Q: What is the target, and where does the binder sit on it?

A: It is a SigE family RNA polymerase sigma factor from Actinomycetes. The site is mostly helical, with a short loop, and mixes hydrophobic patches with charged side chains.

Q: Here is the target sequence: MDEQRAVRLRDSNEQLRAERIDVLFRRHYRGLLRLAVVMVGDREAAEDAVQEAFVSLHRNWRTLRDANAAEAYLRSAVLNRGRSWVRRQATQRAKRPLLLVQGARPPGPEDSTLVQEEVGSLVAAMRRLPRRQREVLACRYVLELSVSETAELLDITEGSVKTHTHRGLQALQQRIEVNR

And here is the starting minibinder, 72 residues long: MKKKTKNIIELEKAFKELQEMLDANPGLSFKERIKVIDEFKEEVWKKLDKYTPEERERAYELSAMTFIRLLR

Co-folded model of the target and the binder:
């Protein structure tokens, strides 16, 4: 009887955690996915990175103090998993061709095609930037983080964020103008 | 066909007004335009906690369009 009650209490706590993580998923999934796509350039790998970030959040839930900490955790997890994926692809490409040719293509855009095409073009342009500029711009304009939030996430100074933002935006502007 | 919520209508109006102000001030430097846009977005983003996922998605789309226009 007491063991059955303890099992029910654990199951209830797990259900509550799952419900709270589902709320976070619904709220943040699309933004995190856009960050991941900028990082990896592959829709399926980006979806995997986001899903793995939520699995990691679930495992580490008890170490988090509030919803803001959970958001920060997810952003950091997606960023780190994206970086790791890129490193693995570079190594795998040096040893053998990429194995993701089939099924690696991102899904097509949804109904808002003009907006989605322009956002997709922006993401593609951002992937051509140096890594630091790409990461800063993704934080600032894809995740819409403040200068201070970006600095904290990337472990750089606010001055560095501002410098990379300015340089990254100018580089993007030049790349778009070249395509006229 | 989705109906626009009050929050979406307000977002679209606010971003339209931002763009009109930027267009009316062609003398602003690139750096000044970034600052104006960033300050505007900080006020919008304070309200995001009250938005549905669809409303947040619309805010991100409008922000991306403002960013694209800045680059042009």
């Amino acid at each position: 009887m007491d063991e059955q009650r303890a099992v029910r209490l654990r199951d209830s706590n797990e259900q509550l955690r799952a419900e709270r993580i589902d709320v976070l998923f619904r709220r943040h999934y699309r933004g995190l996915l856009r960050l991941a796509v900028v990082m990896v350039g592959d829709r399926e790998a980006a979806e995997d990175a986001v899903q793995e970030a939520f699995v990691s959040l679930h495992r580490n839930w008890r170490t988090l103090r509030d919803a803001n900490a959970a958001e920060a955790y997810l952003r950091s997890a997606v960023l780190n998993r994206g970086r790791s994926w890129v490193r693995r692809q570079a190594t795998q490409r040096a040893k053998r061709p990429l194995l993701l040719v089939q099924g690696a293509r991102p899904p097509g855009p949804e109904d808002s095609t003009l907006v989605q095409e322009e956002v997709g073009s922006l993401v593609a342009a951002m992937r051509r930037l140096p890594r630091r500029q790409r990461e800063v711009l993704a934080c600032r304009y894809v995740l819409e983080l403040s200068v201070s939030e970006t600095a904290e996430l990337l472990d750089i100074t606010e001055g560095s964020v501002k410098t990379h933002t300015h340089r990254g935006l100018q580089a993007l502007q030049q790349r778009i103008e070249v395509n006229r | 066909m989705k109906k626009k919520t009050k929050n979406i209508i307000e977002l679209e109006k606010a971003f339209k007004e931002l763009q009109e102000m930027l267009d009316a001030n062609p003398g602003l430097s690139f750096k000044e335009r970034i600052k104006v846009i960033d300050e505007f977005k900080e006020e919008v983003w304070k309200k995001l906690d009250k938005y549905t996922p669809e409303e947040r998605e619309r805010a991100y789309e409008l922000s991306a369009m403002t960013f694209i226009r800045l680059l042009r």

How do they meet?

A: The binder's second and third helices lie against target residues including Arg140, Tyr141, Glu144 and Leu169. All structures and binding changes here come from computational predictions of the interface, not from measurements.

Q: Say whether Trp45→His, in the binder's second helix, raises binding.

A: It doesn't; it lowers predicted binding. Trp45 rests against target Glu144 and hydrogen bonds to its backbone. The mutant has no reliable placement on the target, so the need for a broad ring here is only an inference.

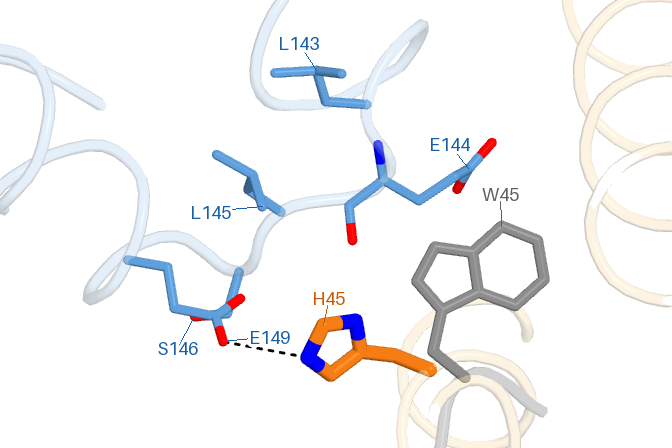
Trp45→His beside target Glu144 and Leu145, with the old side chain gray, the new one orange and target residues blue. These views use one predicted model apiece and draw its polar contacts as dashes; the text follows the consensus of the predictions, so the two can differ.

Q: Does Arg72→Phe give the target a stronger partner than the parent sequence?

A: No, a weaker one is predicted. Arg72, at the binder's tail end, only grazes target Ile176, and the mutant cannot be positioned with confidence. So slight a contact doesn't explain the loss.

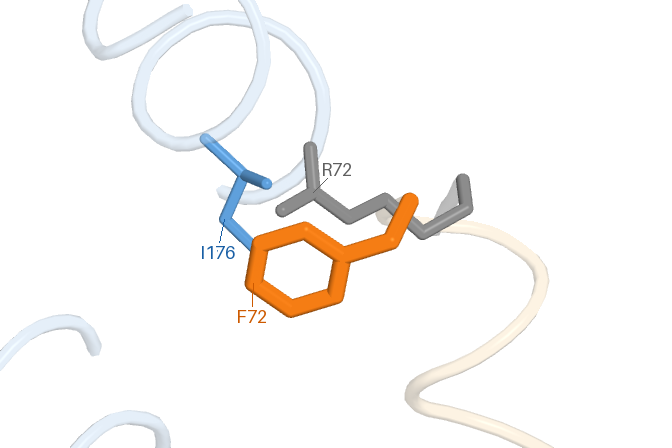
Arg72→Phe near target Ile176, overlaid on the parent's pose.

Q: Do Lys41→Leu, Trp45→Tyr and Phe67→Ile together cost us anything in binding?

A: Yes, predicted binding is lost. In the parent sequence, Lys41 forms a salt bridge with target Glu144, Trp45 leans on that same residue, and Phe67, in the third helix, meets target Leu122, Tyr141 and Leu169. The mutant's binding mode is uncertain, and this comparison cannot apportion blame.

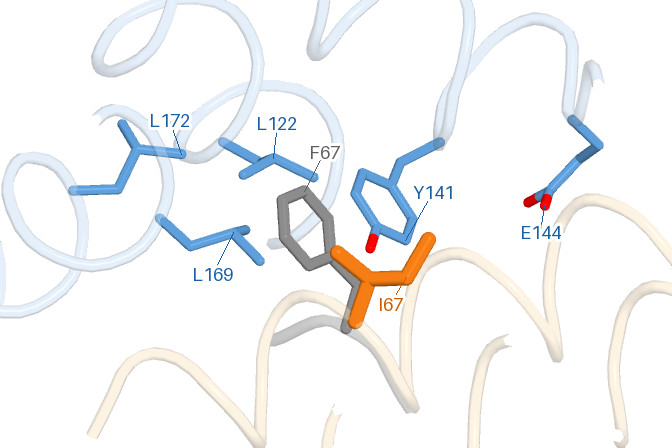
Phe67→Ile among target Leu122, Tyr141 and Leu169, overlaid on the parent's pose.

Q: Tell me whether Lys31→Asn raises binding.

A: It doesn't; predicted binding is flat. Either side chain at this second-helix position just brushes target His166, which may be why the swap matters so little. The parent sequence stays.

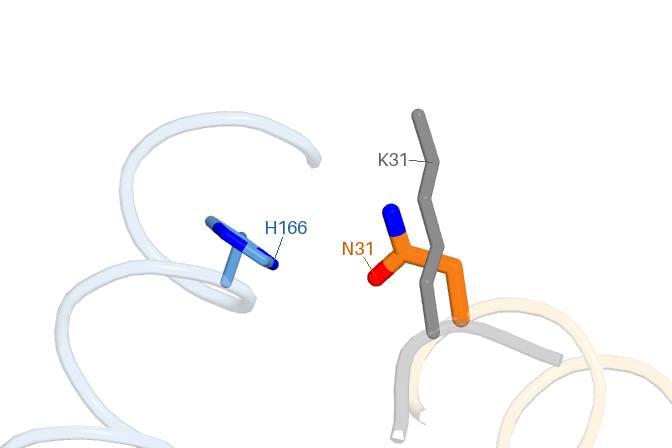
Lys31→Asn beside target His166.

Q: Do Ile34→Gln, Ser63→His and Leu71→Arg make a stronger partner?

A: No, a weaker one, by prediction. Ile34 lies against target Leu169, Ser63 hydrogen bonds to target Glu144, and Leu71 nestles among target Leu172, Gln173 and Ile176. No dependable complex emerges for the mutant. Polar replacements probably suit that largely hydrophobic patch poorly, though the bulkier His63 could also contribute.

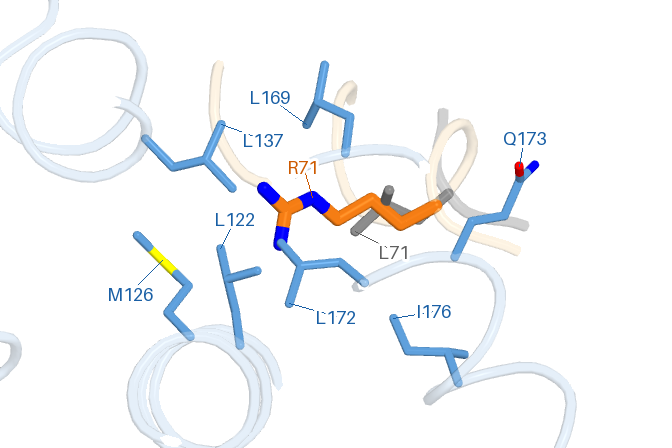
Leu71→Arg near target Leu172, Gln173 and Ile176, overlaid on the parent's pose.

Q: Is there a cost to Phe30→Glu, Glu57→Tyr and Glu61→Trp?

A: Yes, modelled binding falls. Phe30 covers target Leu169, Gln170 and Gln173, Glu57 touches target Arg30 and pairs with target Arg34, and Glu61 has no consistent partner. The mutant's position is unresolved, but giving up both an aromatic contact and a salt bridge is a plausible cause.

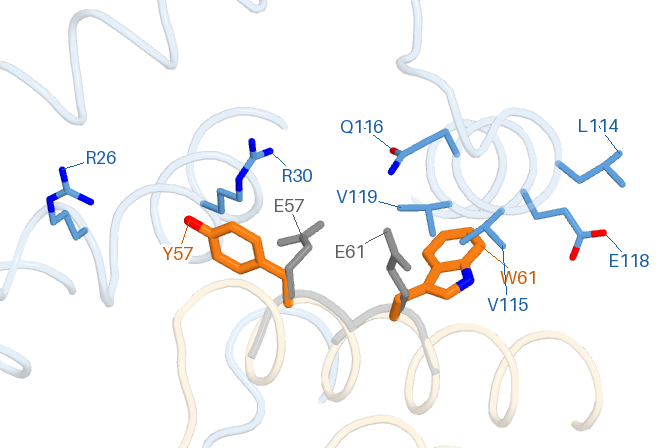
Glu57→Tyr and Glu61→Trp near target Arg30 and Val115, overlaid on the parent's pose.

Q: Say whether Phe67→Ile alone raises binding.

A: It does, and the predicted gain is large. Phenylalanine touches target Leu122, Tyr141 and Leu169, whereas isoleucine keeps only Tyr141. Elsewhere, binder Asp49 gains a salt bridge to target Arg27. Perhaps the smaller side chain lets the helices settle better, a benefit hidden in the earlier triple mutant. This becomes the parent sequence.

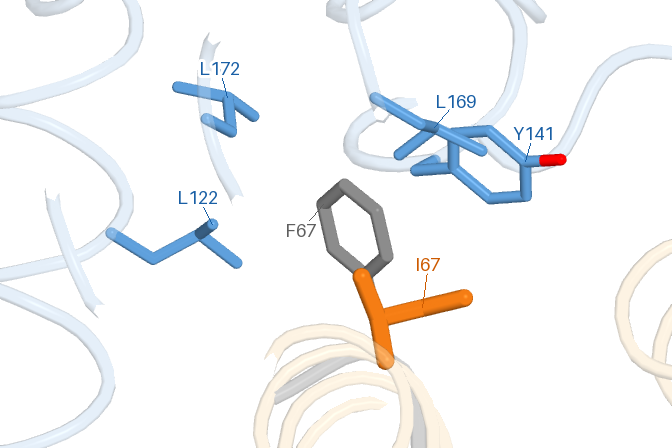
Phe67→Ile with target Leu122, Tyr141, Leu169 and Leu172.

Q: Does the target get a stronger partner from Lys2→Thr, Asp49→Ala and Leu71→Thr?

A: No, a far weaker one is expected. Lys2, in a loop, makes no lasting contact, but Asp49 supplies the bridge to target Arg27, and Leu71 sits among target Leu169, Leu172, Gln173 and Ile176. Alanine cannot form that bridge, and threonine offers less hydrophobic surface. Either could matter, and the mutant has no trustworthy pose to inspect.

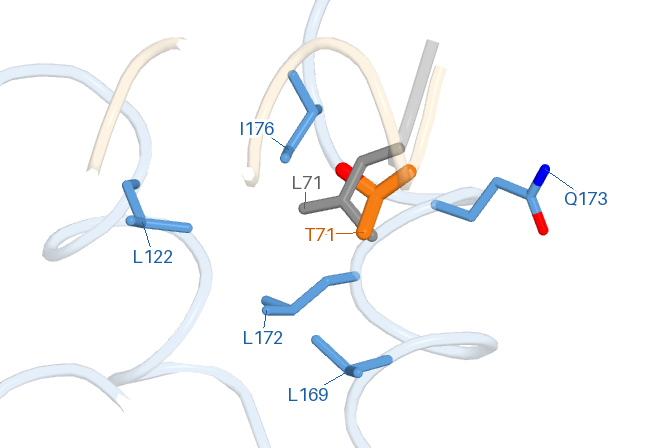
Leu71→Thr among target Leu169, Leu172, Gln173 and Ile176.

Q: Do Phe30→Tyr, Lys41→Leu and Leu71→Asp cost us anything?

A: Yes, a great deal of predicted binding. Phe30 and Leu71 share the patch around target Leu169 and Gln173, while Lys41 pairs with target Glu144. The mutant cannot be placed reliably. Burying aspartate's charge among leucines is a likely penalty, although it isn't tested alone.

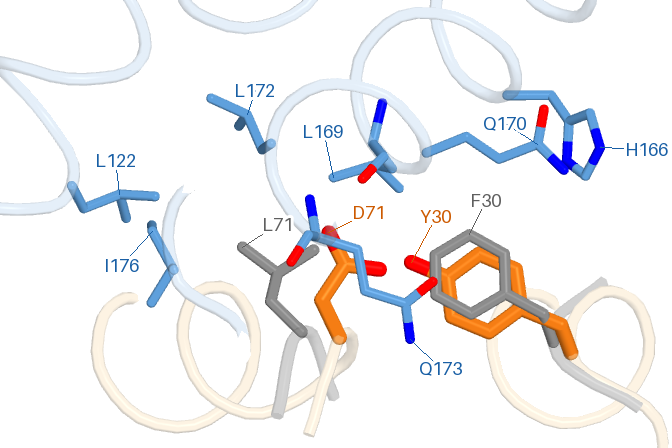
Leu71→Asp and Phe30→Tyr near target Leu169, Gln173 and Ile176, overlaid on the parent's pose.

Q: Say whether Lys31→Asn, Lys35→Asp and Ala64→Met raise binding.

A: They do, in the prediction. Where Lys31 skims target His166, Asn31 rests on it and hydrogen bonds to target Gln170. Asp35 hydrogen bonds to that histidine, whereas Lys35 has no steady partner. In the third helix, Ala64 hardly reaches target Val119 and Leu122, but the longer, flexible Met64 presses against both and target Tyr141. Binder Tyr60 also gains contact with target Arg34, Val119 and Val142.

Filling hydrophobic space and adding hydrogen bonds may both help. No mutation earns sole credit, and Asn31 alone is neutral in the starting design. All three carry forward into the parent sequence.

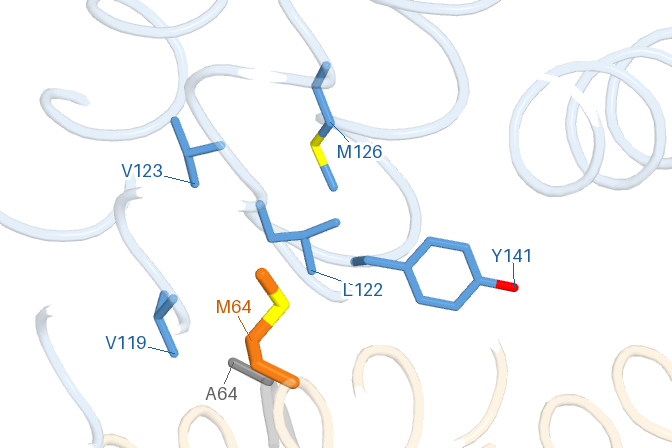
Ala64→Met with target Val119, Leu122 and Tyr141.

Q: Does Arg56→Gln give the target a stronger partner than this parent sequence?

A: No, an equivalent one is predicted. Arg56, in the third helix, lies against target Arg27 despite their like charges, and glutamine scarcely touches it. Binder Glu42 gains a hydrogen bond to the backbone of target Val147, and the backbone of binder Tyr51 gains one to target Arg27. However, binder Asp49 loses its salt bridge and binder Glu61 leaves target Val115. The changes may cancel, and Arg56 stays.

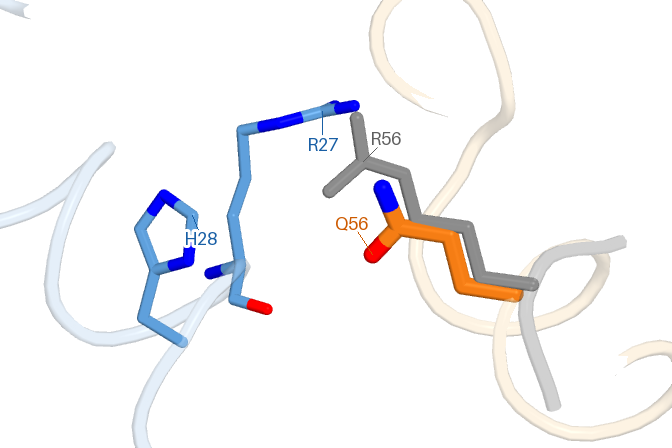
Arg56→Gln beside target Arg27 and His28.

Q: Do we give up any binding with Tyr60→Met, Met65→Lys and Arg72→His?

A: Yes, computed binding drops. Tyr60 spans target Arg34, Val119 and Val142, while Met60 meets target Glu144 instead. Met65 rests on target Val115, while Lys65 finds no stable contact. Arg72, which in this parent pairs with target Glu118, gives way to a histidine whose backbone hydrogen bonds to target Arg180. Binder Asp49, Met64 and Ile67 lose contacts too, suggesting a wider loosening.

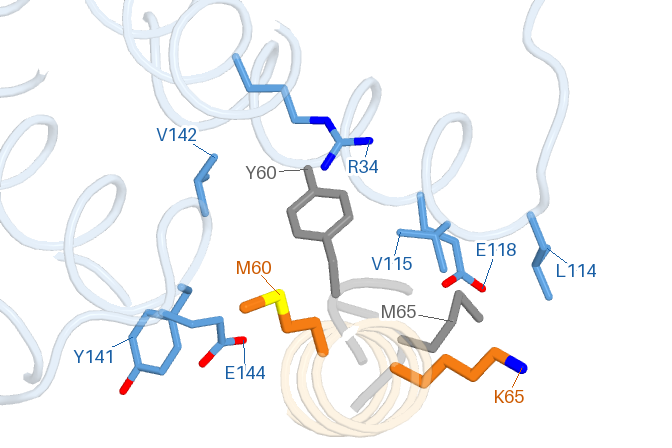
Tyr60→Met and Met65→Lys with target Arg34, Val115, Val142 and Glu144.

Q: Tell me whether Glu57→Tyr by itself raises binding.

A: It doesn't; predicted binding goes down. Glu57, in the third helix, forms a salt bridge with target Arg34, which the uncharged tyrosine only grazes. Binder Asp49 and Arg56 also lose contacts with target Arg27, as does binder Tyr60 with target Val119. This arginine-rich stretch seems to prefer an acidic partner.

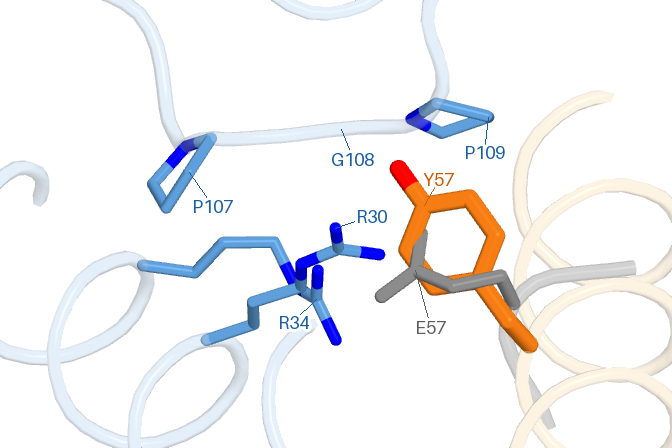
Glu57→Tyr near target Arg30 and Arg34.

Q: Does Phe30→Ile make a stronger partner?

A: No, a far weaker one, as modelled. The second-helix phenylalanine lies across target Leu169, Gln170 and Gln173, all of which isoleucine hardly reaches. Binder Asn31 loses its hydrogen bond to target Gln170, binder Ile34 trades target His166 for Tyr141, and binder Tyr60 leaves target Arg34. Being hydrophobic is apparently not enough here; the ring's reach and flat face probably matter.

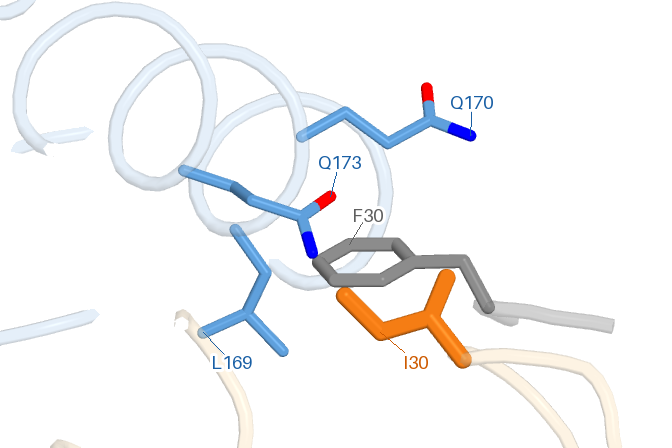
Phe30→Ile with target Leu169, Gln170 and Gln173.

Q: Does Lys41→Leu on its own cost us anything?

A: No, it gains predicted binding. In this parent, Lys41 no longer pairs with target Glu144 and only brushes target Arg140 and Tyr141. Leucine settles against that tyrosine, whose ring plausibly suits a nonpolar neighbor. Binder Trp45 gains contact with target Arg140 and Tyr141, and binder Glu42 hydrogen bonds to the backbone of target Val147, though binder Arg56 stops packing against target Arg27.

The earlier losses involving Leu41 come with other mutations and other parents, so they say little about leucine itself. It now joins the parent sequence.

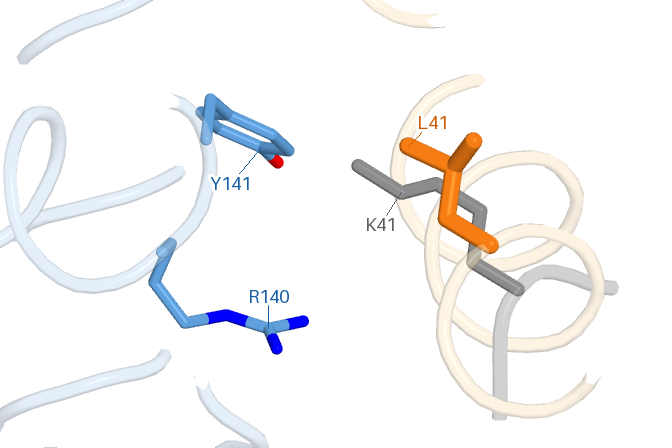
Lys41→Leu beside target Arg140 and Tyr141.

Q: Say whether Glu57→Asp raises binding.

A: It doesn't; expected binding is level. Both acids form salt bridges with target Arg30 and Arg34. Taken with the tyrosine result, this suggests that charge matters more than length here. Glu57 is retained.

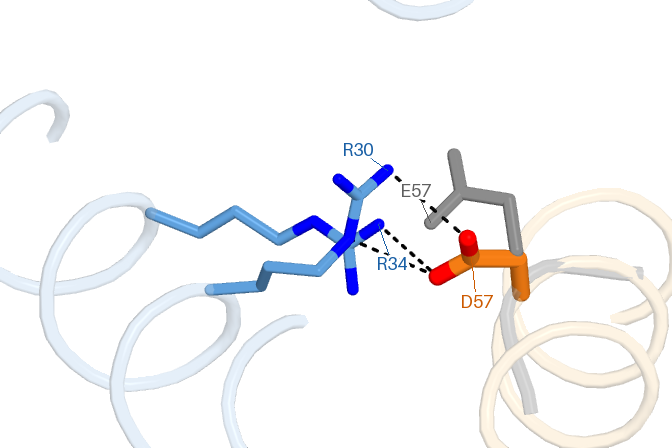
Glu57→Asp with target Arg30 and Arg34.

Q: Do Phe30→Ser, Trp45→Asn and Arg56→Lys give the target a stronger partner?

A: No, the prediction is a weaker one. Ser30 reduces the ring's broad contact to a light touch on target Gln173. Trp45 spreads over target Arg140, Tyr141, Glu144 and Leu145, whereas Asn45 holds only Glu144, through packing and a hydrogen bond to its backbone. Lys56 keeps a positive charge near target Arg27. Binder Asn31 gains a hydrogen bond to target His166, but the lost aromatic surface probably outweighs it.

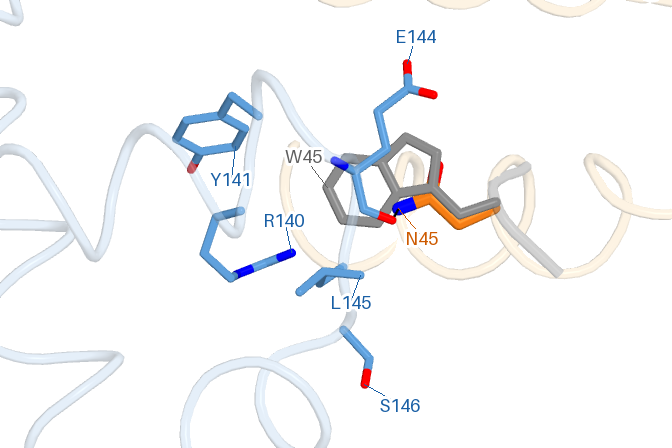
Trp45→Asn with target Arg140, Tyr141, Glu144 and Leu145.

Q: Which design is best overall?

A: The one carrying Lys31→Asn, Lys35→Asp, Lys41→Leu, Ala64→Met and Phe67→Ile. It is predicted to bind far better than the start, with a confidently modelled interface.

Its sequence is: MKKKTKNIIELEKAFKELQEMLDANPGLSFNERIDVIDEFLEEVWKKLDKYTPEERERAYELSMMTIIRLLR

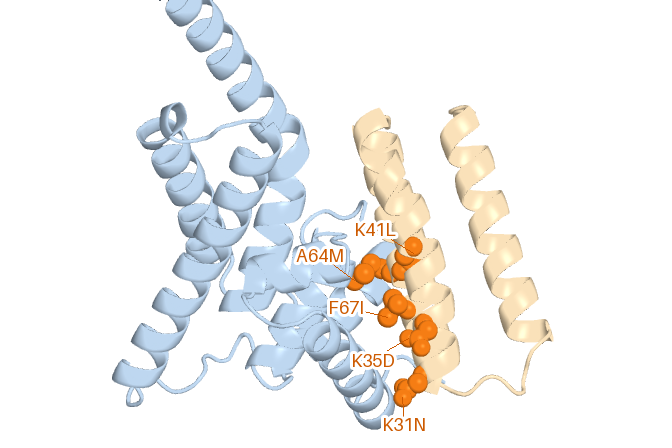
The whole final complex, with the target pale blue, the binder pale orange and side chains that differ from the start as orange spheres.

Q: What does this target want from a binder?

A: The predictions favor hydrophobic side chains sized to each patch. Binder Phe30 and Leu71 cover the area around target Leu169, and the broad Trp45 spans target Arg140 to Leu145. Against target Tyr141, aliphatic Leu41 and Ile67 each help as single mutations. Met64 reaches target Val119 and Leu122 alongside them, though its benefit is seen only together with Asn31 and Asp35.

Around that core, the predictions favor matched polar partners: an acid at binder position 57 for target Arg30 and Arg34, and hydrogen bonding groups at 31 and 35 for target Gln170 and His166. Binder Asp38 and Glu42 pair with target Arg140, but no mutant tests them.

They disfavor shrinking Phe30, replacing Trp45 with a smaller residue, removing the charge at 57, and having phenylalanine at 67 or 72. Polar or charged residues at 71 also look worth avoiding, as does replacing Tyr60 and Met65, although that evidence comes only from combined mutations.